Antibody mutations at a helical face of YcgF

A threonine at the start of a short helix is the landmark of this site, because loops from both antibody chains meet on it. It belongs to the target, the blue light- and temperature-regulated antirepressor YcgF from Gammaproteobacteria, and the binder is an antibody Fv. All structures and binding effects described here are computed predictions, not measurements.

Target sequence: MFLVRLVYASRVSDSLSTDDVAQILEHSRSNNRSHDISGLLCFNHEYFLQCLEGSRARVNALYQRILSDTRHQDILLLSYGEITERNFGRWSMGYIPASSIIRETTMRFSGKSEFNPYEMTGDSAHALLVELARNTPTLE

Starting design: VH: QITLKESGPTLVKPTQTLTLTCTFSGFSLTEPGIGVSWIRQPPGKALEWLASIRSDDKKSYNPSLKSRLTVTKDTSKNQVVLTMTNMDPVDTATYYCARRDFSATDYWGQGTLVTVSS VL: DIQMTQSPSSLSTSVGDRVTITCRASQDVFAFLAWYQQKPGKAPKLLIYDAAPHSSGVASRFSGSGSGTDFTFTISSLQPEDVATYFCQQGVRDPLTFGQGTKLEIK

The predicted pose of the binder on its target:
């Protein structure tokens, strides 16, 4: 089975409550654990940015469910490819609030100081997530 | 400039129904992700969330008080109304209305003290 | 219900000192945690939302950090106008719940 990485962005639905976001995160951790998917989610009140790592079949199946989930809007695939090793293998789904990213870090990976994954390349979005993972305690 | 203001009676007898109106300006309760919450604070005690109503008309209530609470909105008047039945002296508190923007309560009214006594 | 446990309940310290207040949630609140300042006779004022970002007009000496269940609020150099009660609040699940507060005084 090929090991792949998928990076996507989505918008938080206007009808989505904080409880809905919490449920998305909890379900992701449960599903990812049972399917050997690892990843990192960065989010705020407007955006999700997520990286998924795992077997080709499992990651594609998960992305299909994400595409049909009405809680995600304007889903944008930023990159997809085969990889040699996981970056986020220590998490079934790590999470970082985008609002806690300092402007200096955002400017390293974006042309603006404001976090907006729709204005980032897939490579830059992934590099941002790798940087954030370096400084984040593991939360399960 | 965003402002909220509570109005209603300041003295209520036990068993009576309290009706409070929140009148706000500087935002509309039609904006996505925006809500108005009612929160109370008994003298010298912690804040207690009572109810919220969102721009999509979704309502939520503190489960311990749910049977006594009703929240409604009139978006054309920029008003939210809280009704609380069967008032008791333990309900004496300052009542606030406040704007909720997703996870945070960013603007608060000045509050109105409601005293429940015979 | 998510219980918010705040520590310490009161604190007396000197102008210029660093102040640290902690907040623990009984369940994962992710980053949906806010800090409020409340002065006597006034409504709470939002200082910090989503664990770390400042609300508009909030001085740089105030900061927040944490995620999950453990959160910290810091005043880097206490000023006389910072005398108040400080509350944390989880914003993830209804009922929204507040810490009991930390009363900050200058000795």
């Amino acid at each position: 089975m090929f090991l792949v990485r998928l990076v996507y962005a989505s918008r938080v639905s206007d009808s989505l409550s904080t409880d809905d976001v919490a449920q998305i995160l909890e379900h992701s951790r449960s599903n990812n654990r049972s399917h050997d998917i690892s990843g990192l989610l960065c989010f705020n009140h407007e955006y999700f940015l997520q990286c998924l790592e795992g077997s080709r079949a499992r990651v594609n199946a998960l992305y299909q469910r994400i595409l049909s989930d009405t809680r995600h809007q304007d889903i944008l695939l930023l990159s997809y490819g085969e990889i040699t090793e996981r970056n986020f293998g220590r998490w079934s789904m790590g999470y970082i609030p985008a609002s806690s990213i300092i402007r200096e870090t955002t400017m390293r990976f974006s042309g603006k100081s404001e976090f907006n994954p729709y204005e980032m390349t897939g490579d830059s979005a992934h590099a941002l997530l790798v940087e954030l993972a370096r400084n984040t305690p593991t939360l399960e | 400039q965003i402002t909220l203001k509570e109005s209603g009676p300041t003295l209520v007898k036990p068993t009576q129904t309290l009706t409070l109106t929140c009148t706000f300006s500087g935002f509309s309760l039609t904006e996505p992700g925006i809500g108005v919450s009612w929160i109370r604070q008994p003298p010298g005690k912690a804040l207690e969330w009572l109810a919220s109503i969102r721009s999509d008309d979704k309502k939520s209530y503190n489960p311990s008080l749910k049977s006594r609470l009703t929240v409604t909105k009139d978006t054309s008047k920029n008003q939210v109304v809280l009704t609380m039945t069967n008032m008791d002296p333990v309900d004496t508190a300052t009542y606030y209305c406040a704007r909720r923007d997703f996870s945070a309560t960013d603007y608060w009214g000045q509050g109105t003290l409601v005293t429940v006594s015979s | 219900d998510i219980q918010m446990t705040q520590s310490p309940s009161s604190l007396s310290t000197s102008v210029g000192d660093r102040v640290t207040i902690t907040c623990r949630a009984s369940q994962d609140v992710f980053a949906f945690l806010a800090w409020y300042q409340q002065k006597p006779g006034k409504a709470p004022k939002l200082l910090i939302y989503d664990a770390a970002p400042h609300s508009s007009g909030v001085a740089s000496r105030f900061s927040g950090s944490g995620s999950g269940t453990d959160f910290t609020f810091t005043i880097s150099s206490l000023q006389p106008e910072d005398v108040a009660t400080y509350f944390c609040q989880q914003g993830v699940r209804d009922p929204l719940t507040f810490g009991q507060g930390t009363k900050l005084e200058i000795k």

Numbering runs sequentially along each chain and follows no antibody scheme. Antibody residues are marked heavy or light, and unmarked numbered residues are the target's.

That threonine, Thr18, initially hydrogen-bonds to heavy Arg100 and to the backbone of light Gly91 and light Val92, while heavy Phe102 and light Phe32 lie against it. Further along the helix, light Arg93 forms salt bridges with Asp19 and Glu26, and light Asp28 pairs with Arg29. The heavy chain also reaches the loops around Asp14 and His45, and the light chain covers the stretch from Tyr95 to Ser100.

1. Heavy D56T, heavy S103N and light R93Y together are predicted to impair binding severely relative to the starting design. The mutant cannot be placed reliably on the target. Heavy Asp56 and heavy Ser103 only graze Ser15 and Thr18, respectively, whereas light Arg93 in CDR-L3 makes salt bridges that tyrosine cannot. The lost charge is a plausible cause, though the mutations are not separated.

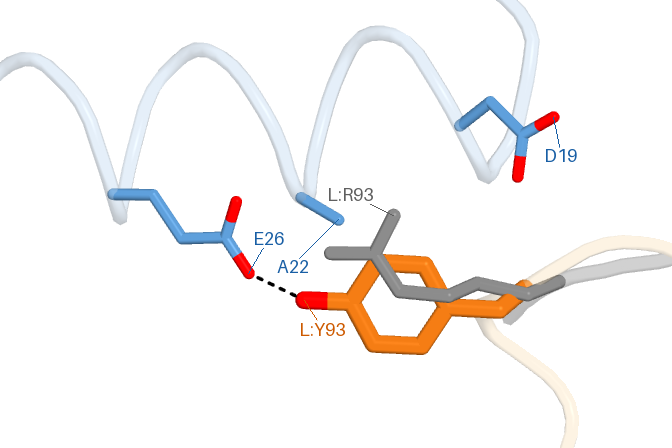
Light R93Y beside target Asp19, Ala22 and Glu26, with the old side chain gray, the new one orange and target residues blue. Here and below, any dashes link polar atoms that lie close in one sampled model; the text follows the consensus of the predictions, so the two can differ.

2. Heavy R54L leaves the modelled interaction about as strong as before. The CDR-H2 arginine hydrogen-bonds to the backbone of Asp14 and Ser15 and rests on Ser17, while leucine finds no lasting contact. Heavy Arg100 also loses its bond to Thr18, and light Ala31 picks up Tyr95. Either these hydrogen bonds are worth little or the new packing offsets them. The starting design is kept.

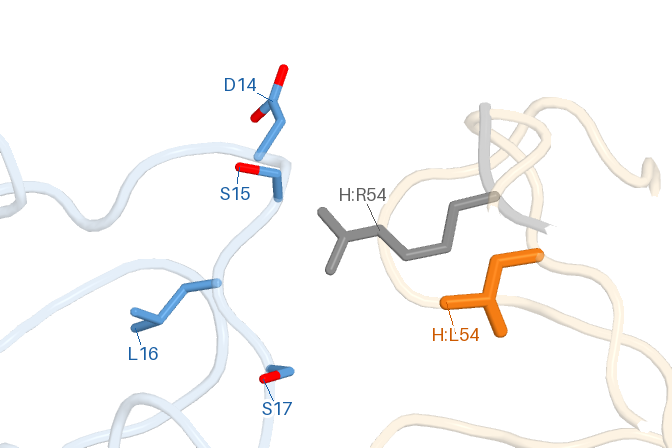
Heavy R54L with target Asp14, Ser15, Leu16 and Ser17.

3. The pair heavy G33L and heavy F102A is predicted to destabilize the complex and is dropped. Alanine gives up the CDR-H3 ring's packing against Thr18 and His45, and the leucine merely brushes Asp14 and Leu16, little more than glycine does. Light Asp28 gains packing on Tyr95, but the bonds from heavy Arg54 to Ser15 and heavy Arg100 to Thr18 disappear. The missing ring may explain the result, although the leucine could contribute.

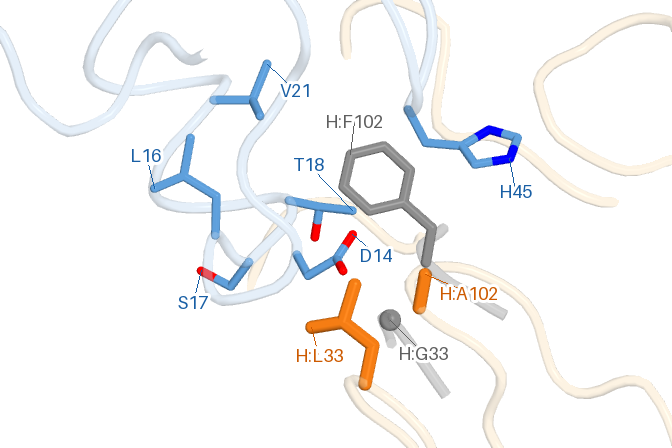
Heavy F102A and heavy G33L with target residues including Asp14, Leu16, Thr18 and His45.

4. With heavy D101F, the modelled interaction gets stronger. The CDR-H3 aspartate has no steady partner on the target, but phenylalanine settles against His45. An aromatic ring offers a histidine broad, flat contact, which probably accounts for the gain. This mutant becomes the best design so far.

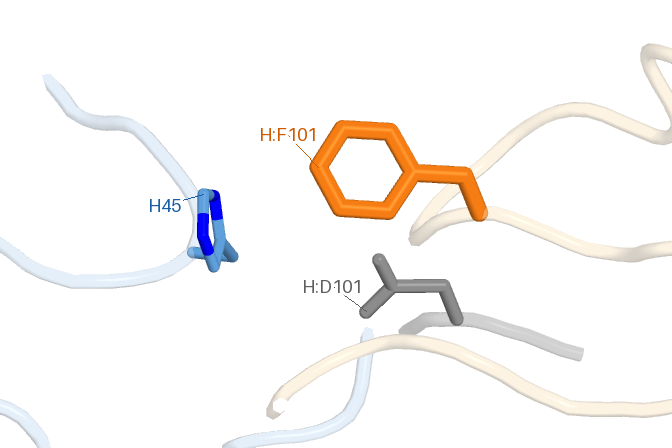
Heavy D101F with target His45.

5. Light D50S is predicted to destabilize the complex greatly compared with the best design so far. In CDR-L2, the aspartate lies against Pro97 and hydrogen-bonds to Ser99, and serine keeps only the proline contact. Bonds gained from heavy Arg54 to the Asp14 backbone and from heavy Lys58 to the Ser15 backbone do not compensate. The carboxylate's reach or charge seems to matter here, and the aspartate stays.

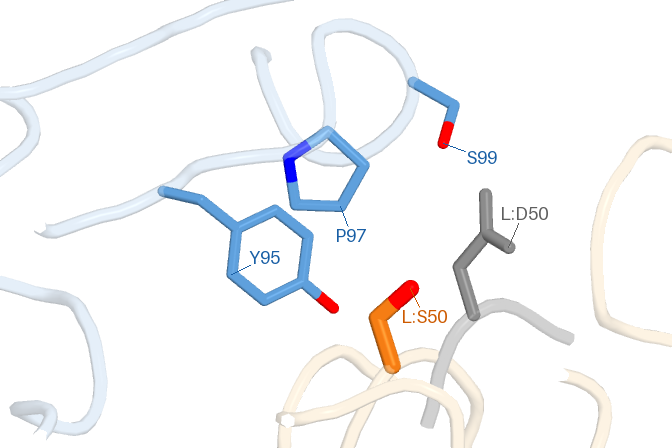
Light D50S with target Tyr95, Pro97 and Ser99.

6. Combining heavy R54Q, heavy S103H and light P53D makes the modelled interaction far weaker, and none is kept. Beforehand, heavy Arg54 bonds to the Ser15 backbone, heavy Ser103 skims Thr18 and light Pro53 sits against Ser99. The mutant has no trustworthy binding geometry to compare. Crowding near Thr18 and an extra negative charge in CDR-L2 are both possible explanations.

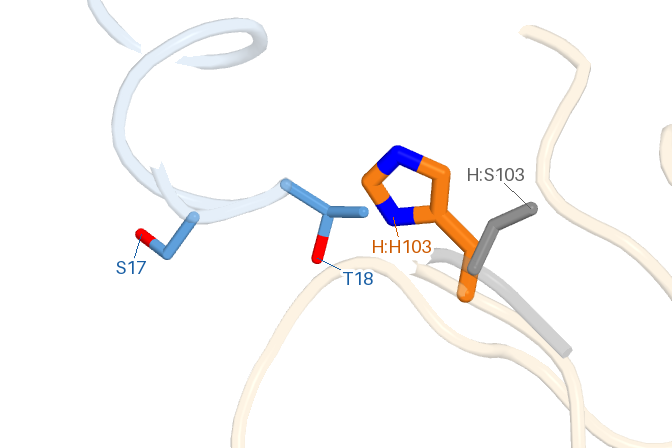
Heavy S103H, laid onto the earlier design's pose, with target Ser17 and Thr18.

7. Light A31V with light G91L is predicted to improve binding. Where alanine touches Pro97, valine spans both Pro97 and Tyr95, and the leucine preserves glycine's backbone bond to Thr18. Heavy Phe102 additionally meets Asn44 and light Pro53 meets Ser100, though light Val92 loses its backbone bond to Thr18. Fuller nonpolar packing in CDR-L1 is an attractive explanation, but either mutation could be responsible. Both join heavy D101F in the best design so far.

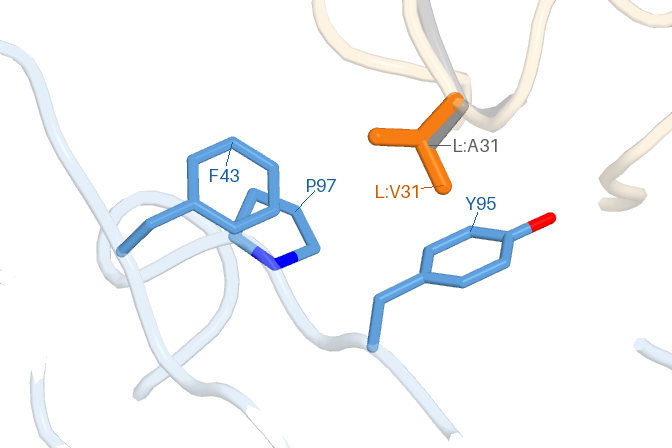
Light A31V with target Phe43, Tyr95 and Pro97.

8. The mutant carrying heavy R100S, heavy S103I and light R93K is predicted to impair binding sharply and is discarded. No dependable pose emerges. The mutations remove the heavy-chain arginine bonded to Thr18, put a branched side chain near that threonine, and alter the partner of Asp19 and Glu26. Lysine keeps the charge but may bridge those acids less well than arginine's broad guanidinium group. Its share of the loss is unknown.

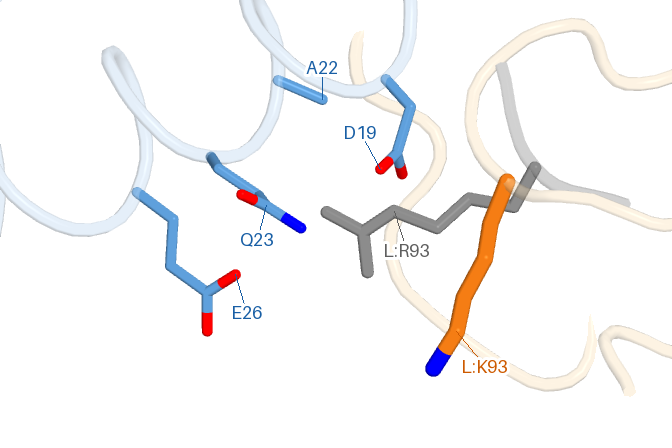
Light R93K with target Asp19, Ala22, Gln23 and Glu26.

9. With heavy P32A, light F32D and light L91A, the modelled interaction gets much weaker, so the best design so far stands. In that design, heavy Pro32 rests on Asp14, light Leu91 bonds to Thr18 through its backbone, and light Phe32 covers Thr18, Val21 and Phe43. The mutant's placement is uncertain, but a carboxylate would be expected to suit that largely nonpolar patch poorly.

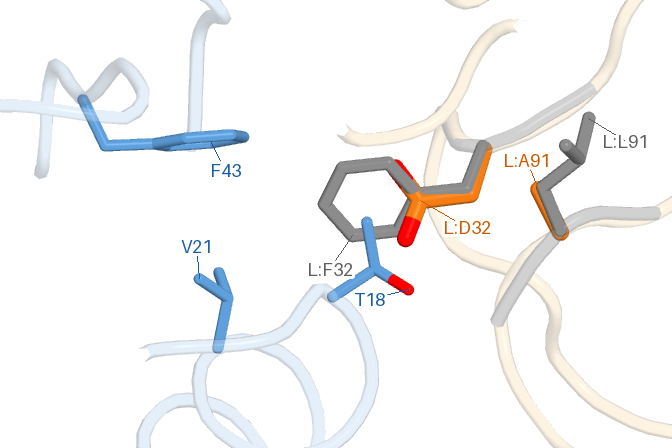
Light F32D and light L91A, laid onto the earlier design's pose, with target Thr18, Val21 and Phe43.

10. Light H54L leaves predicted binding essentially unchanged. Neither histidine nor leucine at this CDR-L2 position keeps contact with the target, which fits the neutral result. The mutation is not carried forward.

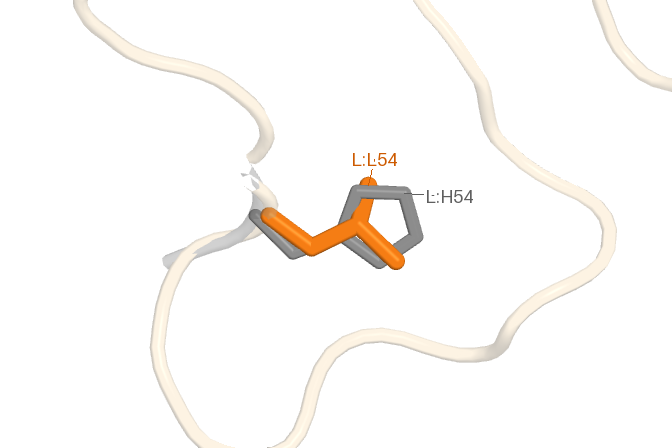
Light H54L, with no target residue near enough to be drawn.

11. On its own, light F32T is predicted to destabilize the complex severely. The phenylalanine lies across Thr18, Val21 and Phe43, and with threonine the Fv finds no convincing position. Here the substitution is isolated and uncharged, suggesting that loss of the large hydrophobic ring is damaging in itself and could also account for mutant 9. The phenylalanine is retained.

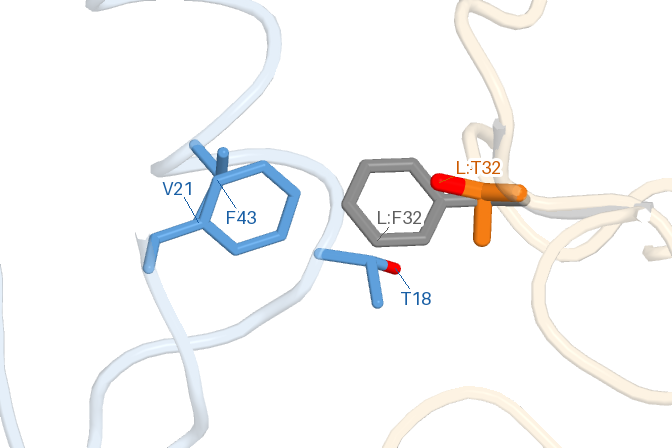
Light F32T, laid onto the earlier design's pose, with target Thr18, Val21 and Phe43.

12. Heavy S103E, light D28S and light R93F make the modelled interaction far weaker and are set aside. The pose is unreliable, but the new light-chain residues cannot form the original salt bridges to Arg29, Asp19 and Glu26, and glutamate adds negative charge near an already acidic helix. Poor charge matching is a reasonable inference. However, every mutant at light Arg93 also changes heavy Ser103, so their effects remain entangled.

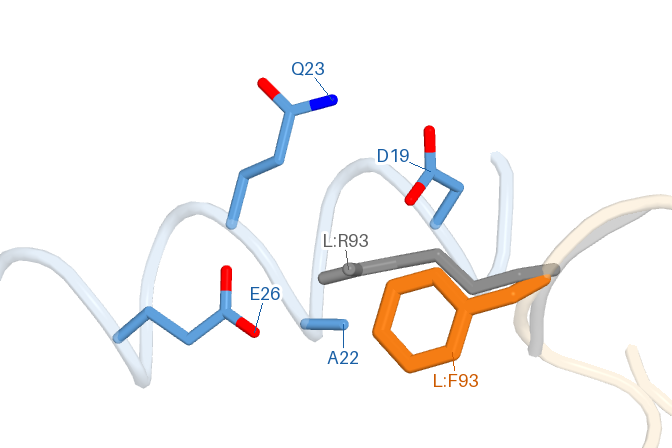
Light R93F with target Asp19, Ala22, Gln23 and Glu26.

13. Heavy R54N plus light P53Y is predicted to impair binding, and neither is adopted. Asparagine loses the bond to the Ser15 backbone, tyrosine contacts Ser99 and Ser100 just as proline does, and light Val92 regains its bond to Thr18. Since heavy R54L is tolerated in the starting design, suspicion leans toward losing the proline's rigidity, but the contacts do not settle it.

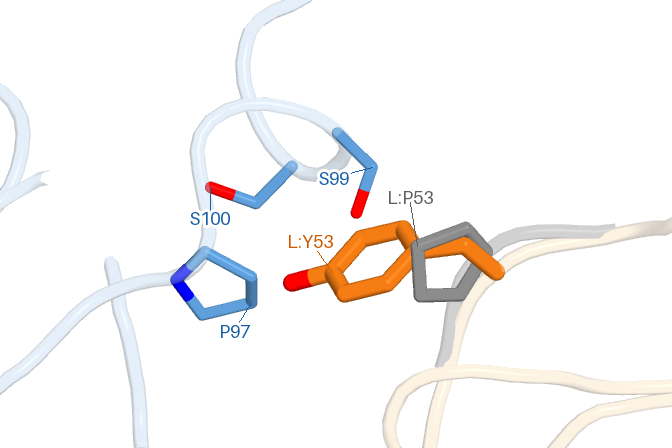
Light P53Y with target Pro97, Ser99 and Ser100.

14. Together, heavy E31T, heavy G33K and light L33F are predicted to stabilize the complex. Glycine scarcely reaches Asp14, whereas the CDR-H1 lysine lies along Asp14 and His45 and hydrogen-bonds to the backbone of Ser13 and His45. Its long chain and terminal amine are well suited to reaching backbone carbonyls. Heavy Phe102 trades a contact with Phe43 for one with Leu16, and light Val92 recovers its bond to Thr18. The other mutated positions make no steady target contact before or after, but could shape their loops, so the lysine cannot take sole credit. All three mutations are kept.

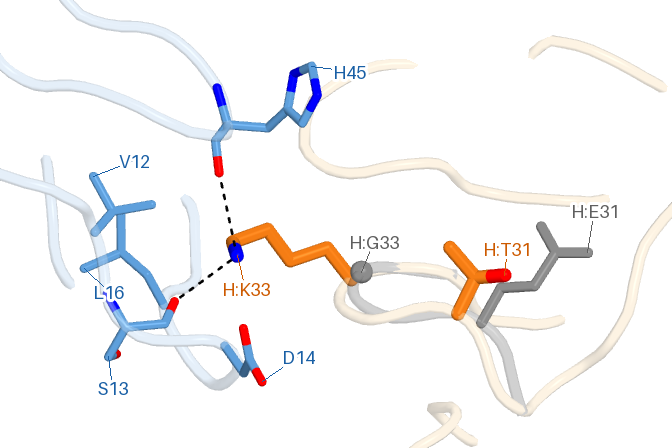
Heavy G33K and heavy E31T with target Val12, Ser13, Asp14, Leu16 and His45.

Mutant 14 is the best design overall, carrying heavy E31T, G33K and D101F and light A31V, L33F and G91L. Its interface is modelled with confidence, and its predicted binding is far stronger than that of the starting design.

Final design: VH: QITLKESGPTLVKPTQTLTLTCTFSGFSLTTPKIGVSWIRQPPGKALEWLASIRSDDKKSYNPSLKSRLTVTKDTSKNQVVLTMTNMDPVDTATYYCARRFFSATDYWGQGTLVTVSS VL: DIQMTQSPSSLSTSVGDRVTITCRASQDVFVFFAWYQQKPGKAPKLLIYDAAPHSSGVASRFSGSGSGTDFTFTISSLQPEDVATYFCQQLVRDPLTFGQGTKLEIK

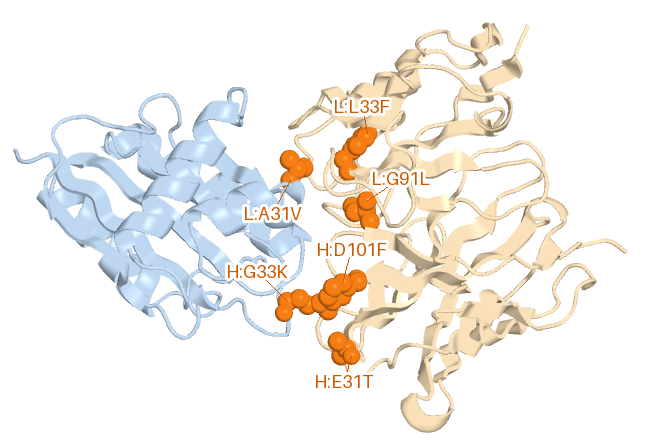
The whole final complex, with the target pale blue, the binder pale orange and side chains that differ from the start as orange spheres.

The predictions favor a binder that surrounds Thr18 with aromatic rings and backbone hydrogen bonds. The clearest preferences are a large hydrophobic ring at light 32 over Val21 and Phe43, an aspartate at light 50 facing Ser99, and a phenylalanine at heavy 101 against His45. Combined mutants give less direct support to phenylalanine at heavy 102, lysine at heavy 33, valine at light 31 with leucine at light 91, and proline at light 53. They also favor matching the helix's charges with light Arg93 and light Asp28. Heavy 54 and light 54 each tolerate leucine without predicted gain.

The changes to avoid are small polar or acidic residues at light 32, serine at light 50 and, probably, removal of the salt bridges. Heavy 103 is safest left as serine, since every mutant that enlarges it is predicted to bind far more weakly, although always alongside other mutations.